Student: The target is a SnoaL-like domain-containing protein from Rhodococcus: MTSPTAAAAKNAETIRAFADGQNNIDRQAIEALLTEDATFYPGARDALFEGREAFLDALLGWLNNHEDGRFKILTEIYTDDEAVNEWRFVAKTKDGADVDTHGIDYFKLRDGKILSKSSFRKV

The starting minibinder is: SRVEQMKKLIRLVIDVYKEKKDKGEDTDPVTSIIKVVLVFYGKVDEEDDDEELKELFKELEEMAKQ

Predicted complex (target, then binder):
């Protein structure tokens, strides 16, 4: 396996920090990793959230609708301006029911920050 | 749109697979992602009329047979 470029290494750092931010529900940490014009496709049909604040509100709202939620990154790919995470999300509903879903995130990055996040999960 | 984002995902996966194969590198991580994409989204896209997406799925299916 060849060594990653400096850009790809920076993007991997960003995406891994983003994953940690999600697992810690750390709005400030996630905010620092997004471009101001970041977009979020959460995976439900054609839903789209444009801009860093809308991105954060949608993502954190979804995370906070769960108990003990945790993303486990299974496979990752990163390039000079794109990244892919295969993930498993394990949590409980507010009523204590188990959640265990499998999905993929596609990211576009600009200057080491997330420009877009597109989620694809089993329906 | 979701379809446009899925096409971007698939194009990237195909490119990375081809690059690793050309260099004799391990393709197993990319194949894992390919299988997930084929299982999860092939069924969802049965009603989609996007011709480029159909061609991309066909290419992905051929790669999964490698």
């Amino acid at each position: 396996m060849t060594s990653p470029t400096a850009a790809a290494a920076k993007n991997a750092e960003t995406i891994r920090a983003f994953a940690d931010g999600q697992n810690n529900i750390d709005r400030q940490a996630i905010e620092a990793l997004l471009t101001e014009d970041a977009t979020f496709y959460p995976g439900a049909r054609d839903a789209l959230f444009e801009g860093r604040e809308a991105f954060l509100d949608a993502l954190l709202g979804w995370l906070n609708n769960h108990e003990d939620g945790r993303f486990k990154i299974l496979t990752e790919i990163y390039t000079d301006d794109e990244a892919v995470n295969e993930w498993r999300f394990v949590a409980k509903t507010k009523d204590g029911a188990d959640v265990d879903t499998h999905g993929i995130d596609y990211f576009k990055l600009r200057d080491g920050k997330i420009l877009s996040k597109s989620s694809f999960r089993k329906v | 749109s979701r379809v446009e984002q899925m096409k971007k995902l698939i194009r990237l996966v195909i490119d990375v697979y081809k690059e690793k194969k050309d260099k004799g590198e391990d393709t197993d991580p990319v194949t894992s992602i390919i299988k997930v994409v084929l299982v999860f989204y092939g069924k969802v896209d049965e009603e989609d009329d996007d011709e480029e997406l159909k061609e991309l799925f066909k290419e992905l299916e051929e790669m999964a047979k490698q």

Tutor: All structures and outcomes here come from computer prediction, not from experiment.

Student: The binder's Ile33, on helix 2, rests against the target's Thr75, Ile77 and Val84. Does swapping Ile33 to Leu weaken or strengthen binding?

Tutor: It strengthens predicted binding greatly, giving the best design so far. Leu33 keeps target Thr75 and Ile77 and trades Val84 for Glu86 and Ile104. Branching farther from the backbone probably fits these strands better.

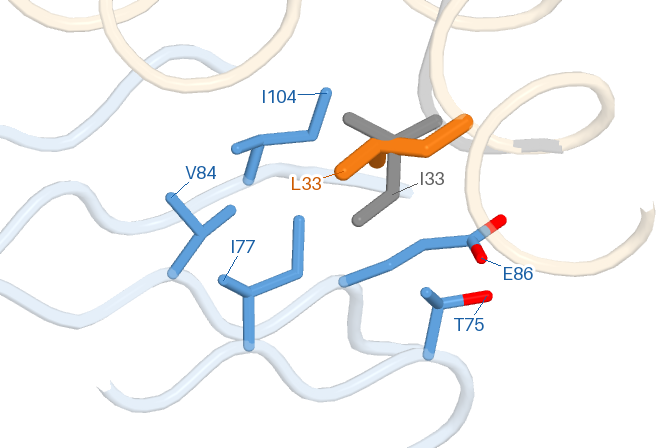
Ile33 to Leu near Thr75, Ile77 and Ile104, with old side chains gray, new ones orange and target residues blue. The close-ups each come from a single predicted structure, whose polar contacts are dashed; only those that persist from model to model count as bonds in the text.

Student: Binder Gln5, on helix 1, touches target Tyr41 and hydrogen-bonds to Ser118; binder Lys43 has no lasting contact. Is binding better after Gln5 to Glu and Lys43 to Gln?

Tutor: Better, yes, by prediction, so both carry forward. Glu5 preserves those contacts, while Gln43 hydrogen-bonds to the target backbone at Arg121 and Val123. That anchor may help, but neither swap is isolated.

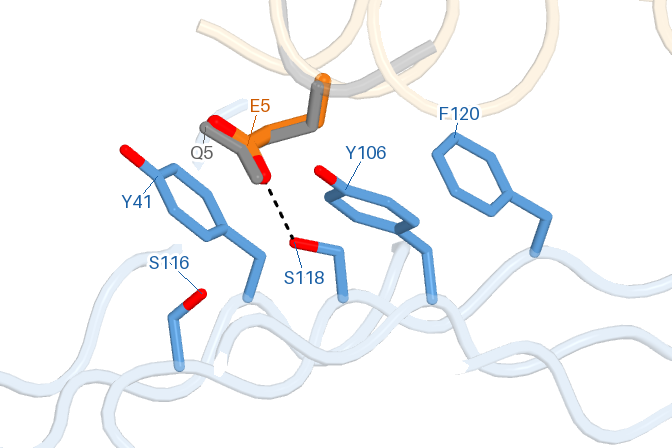
Gln5 to Glu beside target Tyr41 and Ser118.

Student: Binder Lys8 lies against target Tyr106. True or false: Lys8 to Leu strengthens binding.

Tutor: False; predicted binding gets weaker, so Lys8 stays. Leucine still touches Tyr106, and the contacts don't explain the loss.

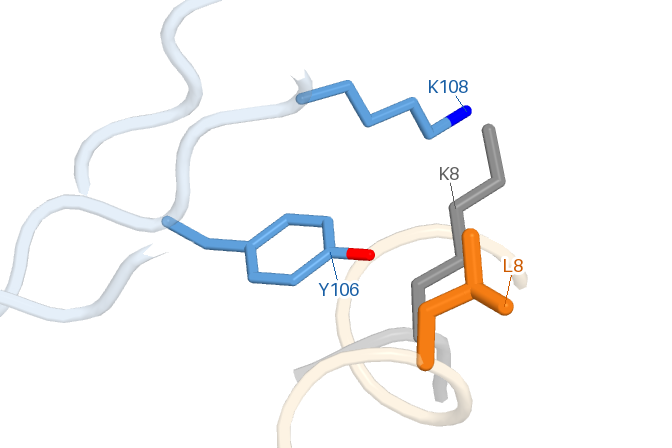
Lys8 to Leu beside target Tyr106 and Lys108.

Student: The next step combines Glu5 to Tyr, Leu9 to Phe, Glu25 to Val and Val37 to Ile. Leu9 contacts target Val84, Ile104, Tyr106 and Phe120; Glu25 grazes the target's N-terminus, and Val37 its Ile104. A stronger or weaker candidate?

Tutor: Much weaker, it seems. The binder shifts, Tyr5 loses the hydrogen bond to target Ser118, and Phe9 misses Val84. Two added rings may crowd this patch.

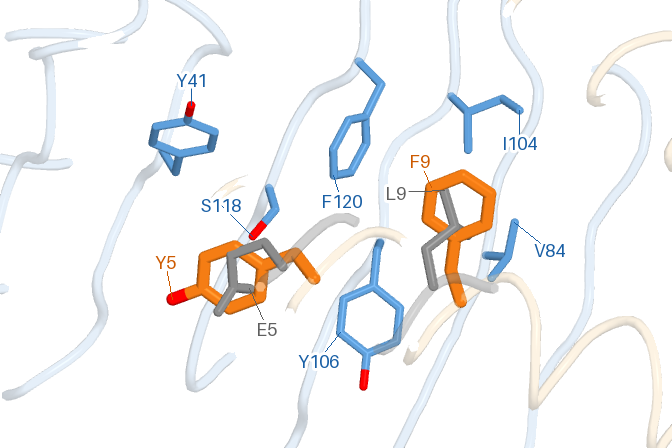
Leu9 to Phe and Glu5 to Tyr near target Tyr106 and Phe120.

Student: Binder Lys23 hydrogen-bonds to target Thr2, and binder Val39 touches Lys122. Do Lys23 to Tyr and Val39 to Trp weaken or strengthen binding?

Tutor: Neither; the prediction is steady, and we keep neither. Tyr23 merely leans on target Thr2. Trp39 adds Val123, but binder Gln43 loses its bond to Arg121, so gains and losses may cancel.

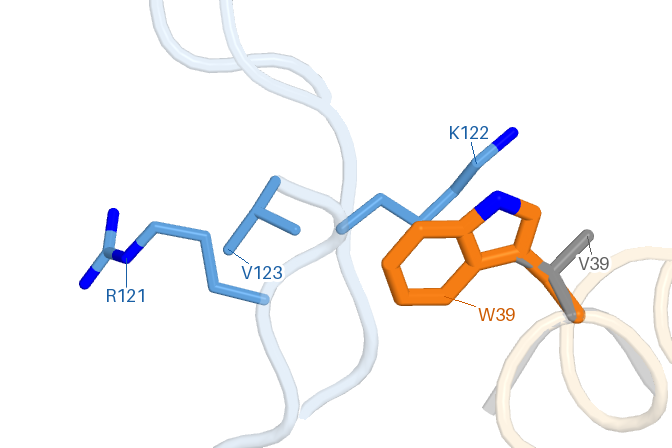
Val39 to Trp beside target Lys122 and Val123.

Student: Binder Met6 touches target Phe120, and binder Val36 meets His102, Ile104 and Lys122. Is binding better after Met6 to Val and Val36 to Ile?

Tutor: No, it's predicted to be far worse. Val6 still touches Phe120, Ile36 trades Lys122 for Glu86, and binder Gln43 loses its bond to Val123. Valine may suit the helix less than methionine, though either swap could be responsible.

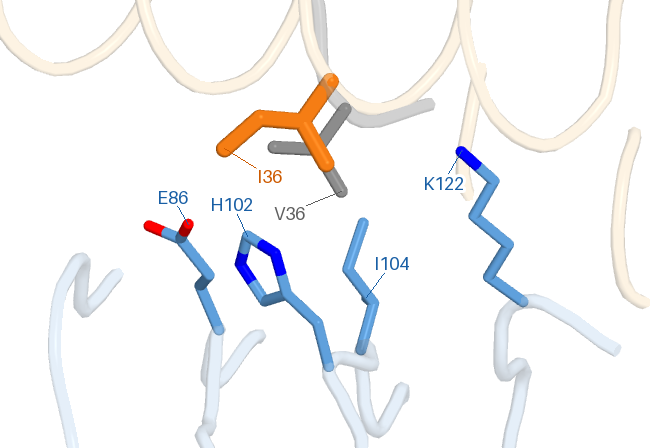
Val36 to Ile near target Glu86, His102 and Ile104.

Student: Binder Ser1 brushes target Tyr41, and Glu5 holds Ser118. True or false: Ser1 to Glu with Glu5 to Arg strengthens binding.

Tutor: False; predicted binding drops sharply, with no reliable placement of the binder. Arginine's length and reversed charge may disrupt the Ser118 site, but that's a guess.

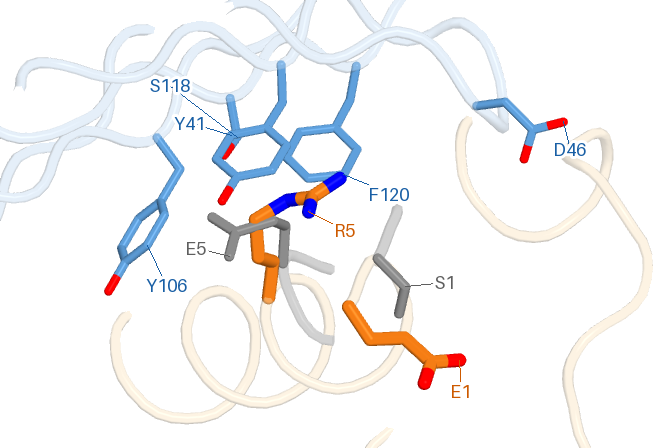
Glu5 to Arg and Ser1 to Glu near target Tyr41 and Ser118.

Student: In the best design so far, Leu33 contacts target Thr75, Val84, Glu86 and Ile104. Would Leu33 to Met be a stronger or weaker candidate?

Tutor: Neither; it seems equivalent, so leucine stays. Met33 covers target Thr75, Ile77 and Val84, suggesting another long, nonpolar side chain can fill this spot.

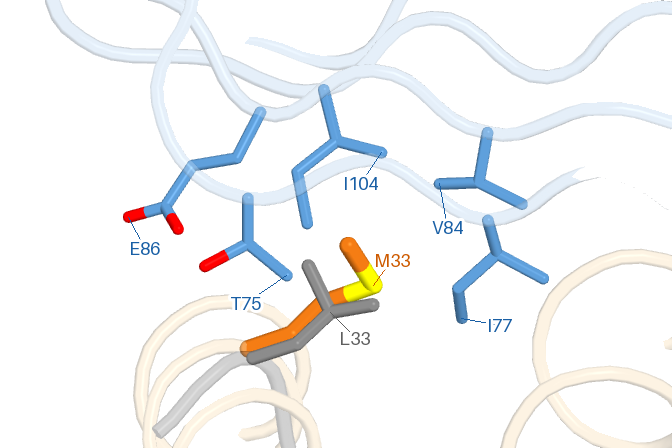
Leu33 to Met near target Thr75, Ile77 and Val84.

Student: Binder Phe40 lies across target Ile104, Phe120, Arg121 and Lys122. Does Phe40 to Glu, with Glu5 to Asp, Glu25 to Met and Val36 to Phe, weaken or strengthen binding?

Tutor: It weakens predicted binding. Glu40 retains only Lys122. Asp5 still bonds to target Ser118 but leaves Tyr41, and Phe36 reaches Gly103. Lost nonpolar cover at position 40 is one plausible cause.

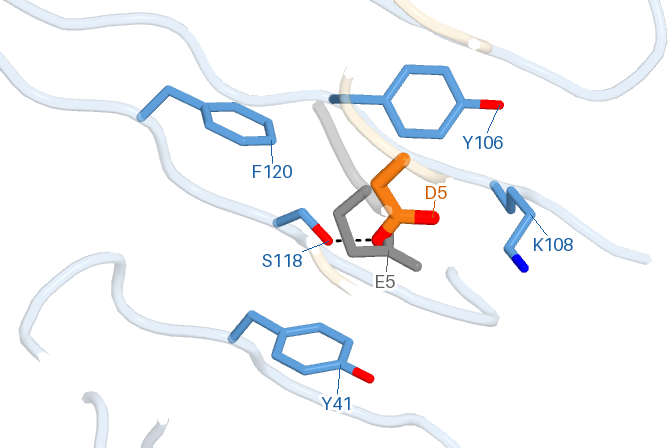
Glu5 to Asp near target Tyr41, Tyr106 and Ser118.

Student: Is binding better after Ser1 to Ile, Lys8 to Trp, Glu25 to Tyr and Leu33 to Thr? That alters the contacts with target Tyr106 and the Val84 patch.

Tutor: No, the prediction is far worse, and the binder's position becomes uncertain. Short, polar threonine may underfill leucine's place, but four swaps share the blame.

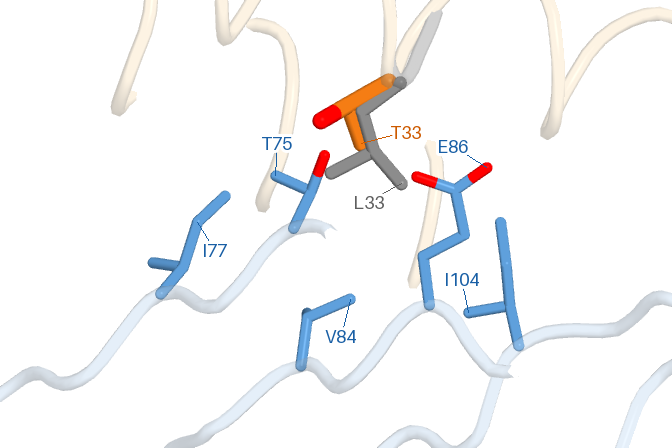
Leu33 to Thr, overlaid on the earlier pose, near target Thr75 and Val84.

Student: True or false: Ser1 to Ala alone, at that faint contact with target Tyr41, strengthens binding.

Tutor: False; modelled binding gets weaker, although Ala1 sits more closely against Tyr41. The contacts offer no explanation.

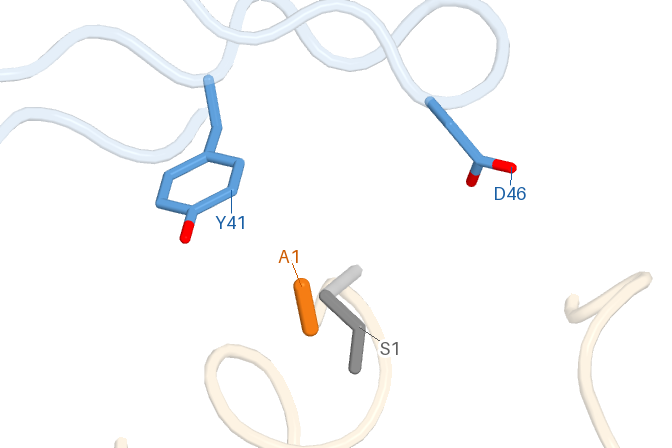
Ser1 to Ala near target Tyr41 and Asp46.

Student: Binder Arg2 hydrogen-bonds to target Gly43's backbone and touches Phe120; binder Leu12 meets Glu82, Val84 and Tyr106. Would Arg2 to Tyr, Leu9 to Met, Leu12 to Ala and Phe40 to Leu make a stronger or weaker candidate?

Tutor: Neither; it seems equivalent and isn't kept. Tyr2 rests on target Gly43 and Phe120, and Met9 retains leucine's partners. Ala12 hardly reaches the target, while Leu40 meets His102, Gly103 and Lys122. Opposing effects could be hiding here.

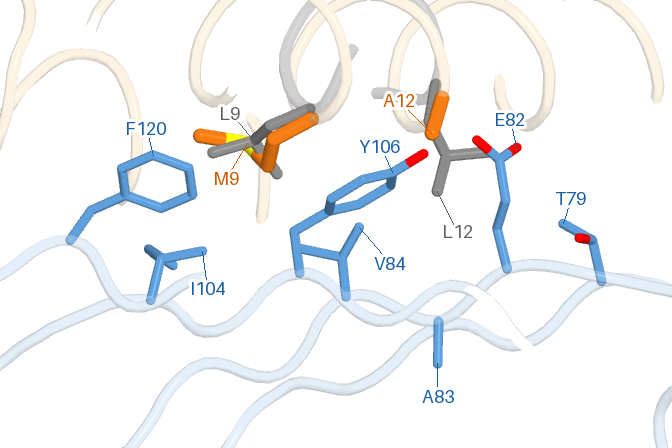
Leu9 to Met and Leu12 to Ala near target Val84 and Tyr106.

Student: This step revisits the binder's contacts with target Ser118, the N-terminus and Phe120. Do Glu5 to Gly, Lys23 to Glu, Glu25 to Thr and Phe40 to Asp weaken or strengthen binding?

Tutor: They weaken it in the model. Asp40 forms a salt bridge with target Lys122 but loses phenylalanine's other partners, and Gly5 gives up Ser118. One charge pair apparently can't repay those losses.

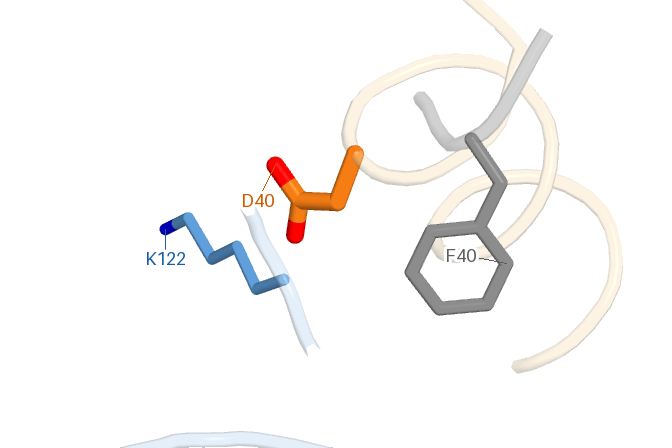
Phe40 to Asp beside target Lys122, with the old binder overlaid on the new pose.

Student: Is binding better after Glu5 to Val, Met6 to Trp, Lys8 to Val and Leu12 to Glu? Those binder residues touch target Ser118, Phe120, Tyr106 and Glu82, respectively.

Tutor: No, it's computed to be far worse, with no dependable arrangement. Glu12 might repel target Glu82, and two valines might destabilize helix 1.

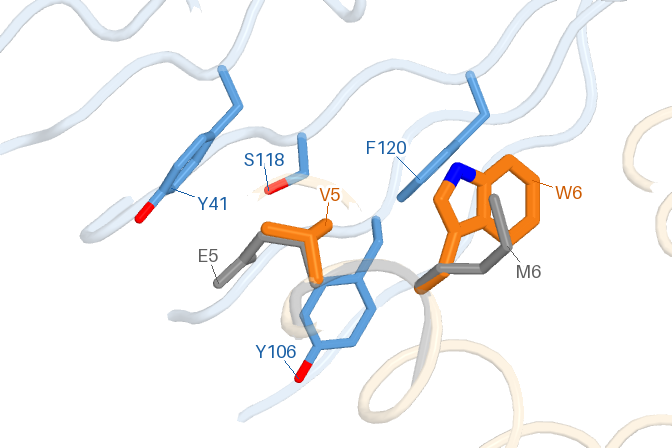
Glu5 to Val and Met6 to Trp, overlaid on the earlier pose, near target Ser118 and Phe120.

Student: Binder Leu33 fills the target's Val84 patch, and Gln43 holds its C-terminal backbone. True or false: Leu33 to Ala with Gln43 to Asp strengthens binding.

Tutor: False; predicted binding gets much weaker. Ala33 reaches only target Thr75, and Asp43, lacking an amide to donate hydrogen bonds, makes no lasting contact. Both losses could matter.

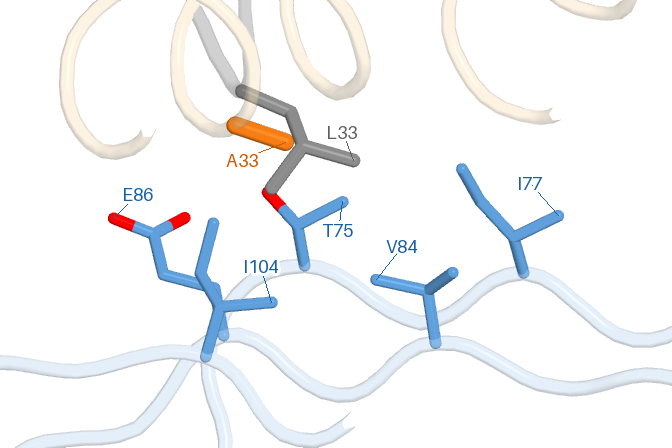
Leu33 to Ala near target Thr75, Val84 and Ile104.

Student: Binder Val16 touches target Ile77, and Val36 sits by His102 and Ile104. Would Val16 to Thr with Val36 to Lys be a stronger or weaker candidate?

Tutor: Weaker, it seems. Thr16 keeps Ile77, and Lys36 adds a salt bridge to target Glu86. Burying polar groups against isoleucines may cost more than that bridge returns.

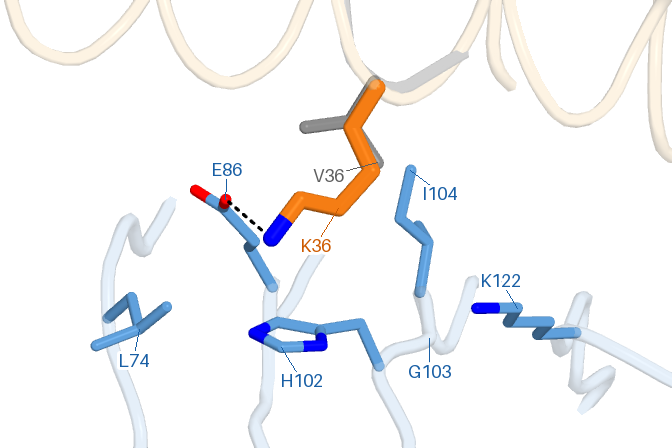
Val36 to Lys near target Glu86, His102 and Ile104.

Student: Does Leu33 to Ala weaken or strengthen binding when paired with Glu25 to Gln, in the loop skimming target Met1 and Thr2?

Tutor: It weakens predicted binding greatly. Ala33 again keeps only target Thr75. Since Gln25 is peripheral and both Ala33 variants fall so far, the emptied patch is the likely cause.

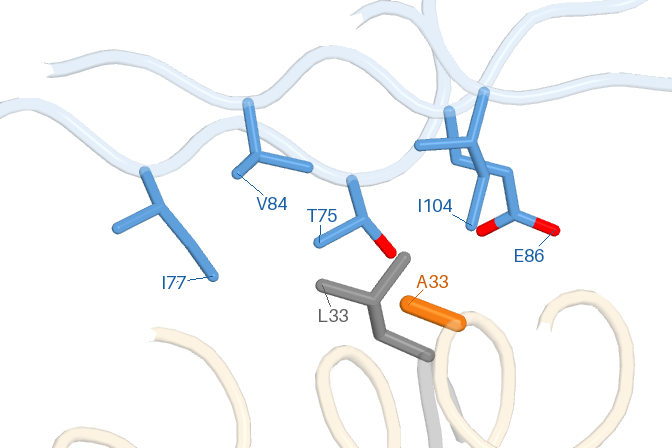
Leu33 to Ala near target Thr75, Ile77 and Val84.

Student: Is binding better after Arg2 to Tyr, Leu9 to Met, Val39 to Ser and Glu47 to Met? The first two touch target Phe120, Val39 touches Lys122, and Glu47 has no lasting contact.

Tutor: Better, yes, by prediction, and all four are kept. Tyr2 covers target Gly43 and Phe120, while Met9 meets Ile104, Tyr106 and Phe120. Ser39 retains Lys122, and Met47 stays clear. Tyr2 and Met9 may help more with binder Leu12 and Phe40 intact, but no swap is isolated.

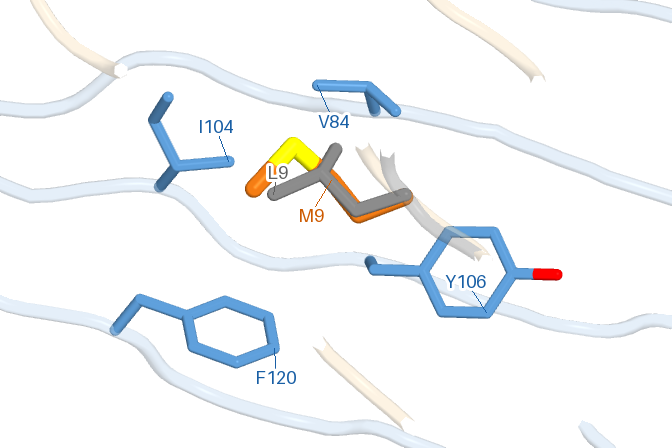
Leu9 to Met near target Ile104, Tyr106 and Phe120.

Tutor: That step gives the best design overall, predicted to bind far better than the start: SYVEEMKKMIRLVIDVYKEKKDKGEDTDPVTSLIKVVLSFYGQVDEMDDDEELKELFKELEEMAKQ

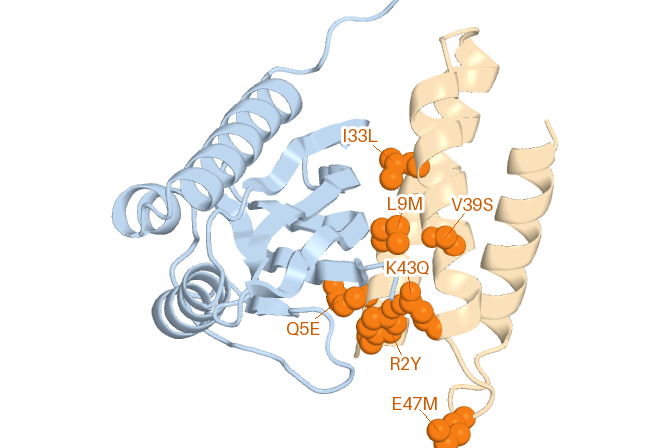
The final complex, with the target pale blue, the binder pale orange and changed side chains as orange spheres.

Student: What does this target want from a binder?

Tutor: The predictions favor nonpolar cover of its strands. The clearest case is leucine or methionine at binder position 33, over target Thr75, Ile77 and Val84.

The other preferences rest mostly on combined swaps. On helix 1, Tyr2, Met6 and Met9 surround target Phe120, Lys8 and Leu12 meet Tyr106, and Val16 meets Ile77. On helix 2, small Val36 and large Phe40 cover target Ile104. At the edges, binder Glu5 hydrogen-bonds to target Ser118, and Gln43 to the backbone of Arg121 and Val123.

The predictions disfavor short side chains at binder position 33, charges at 36 or 40 even when they form salt bridges, leucine at 8 and alanine at 1.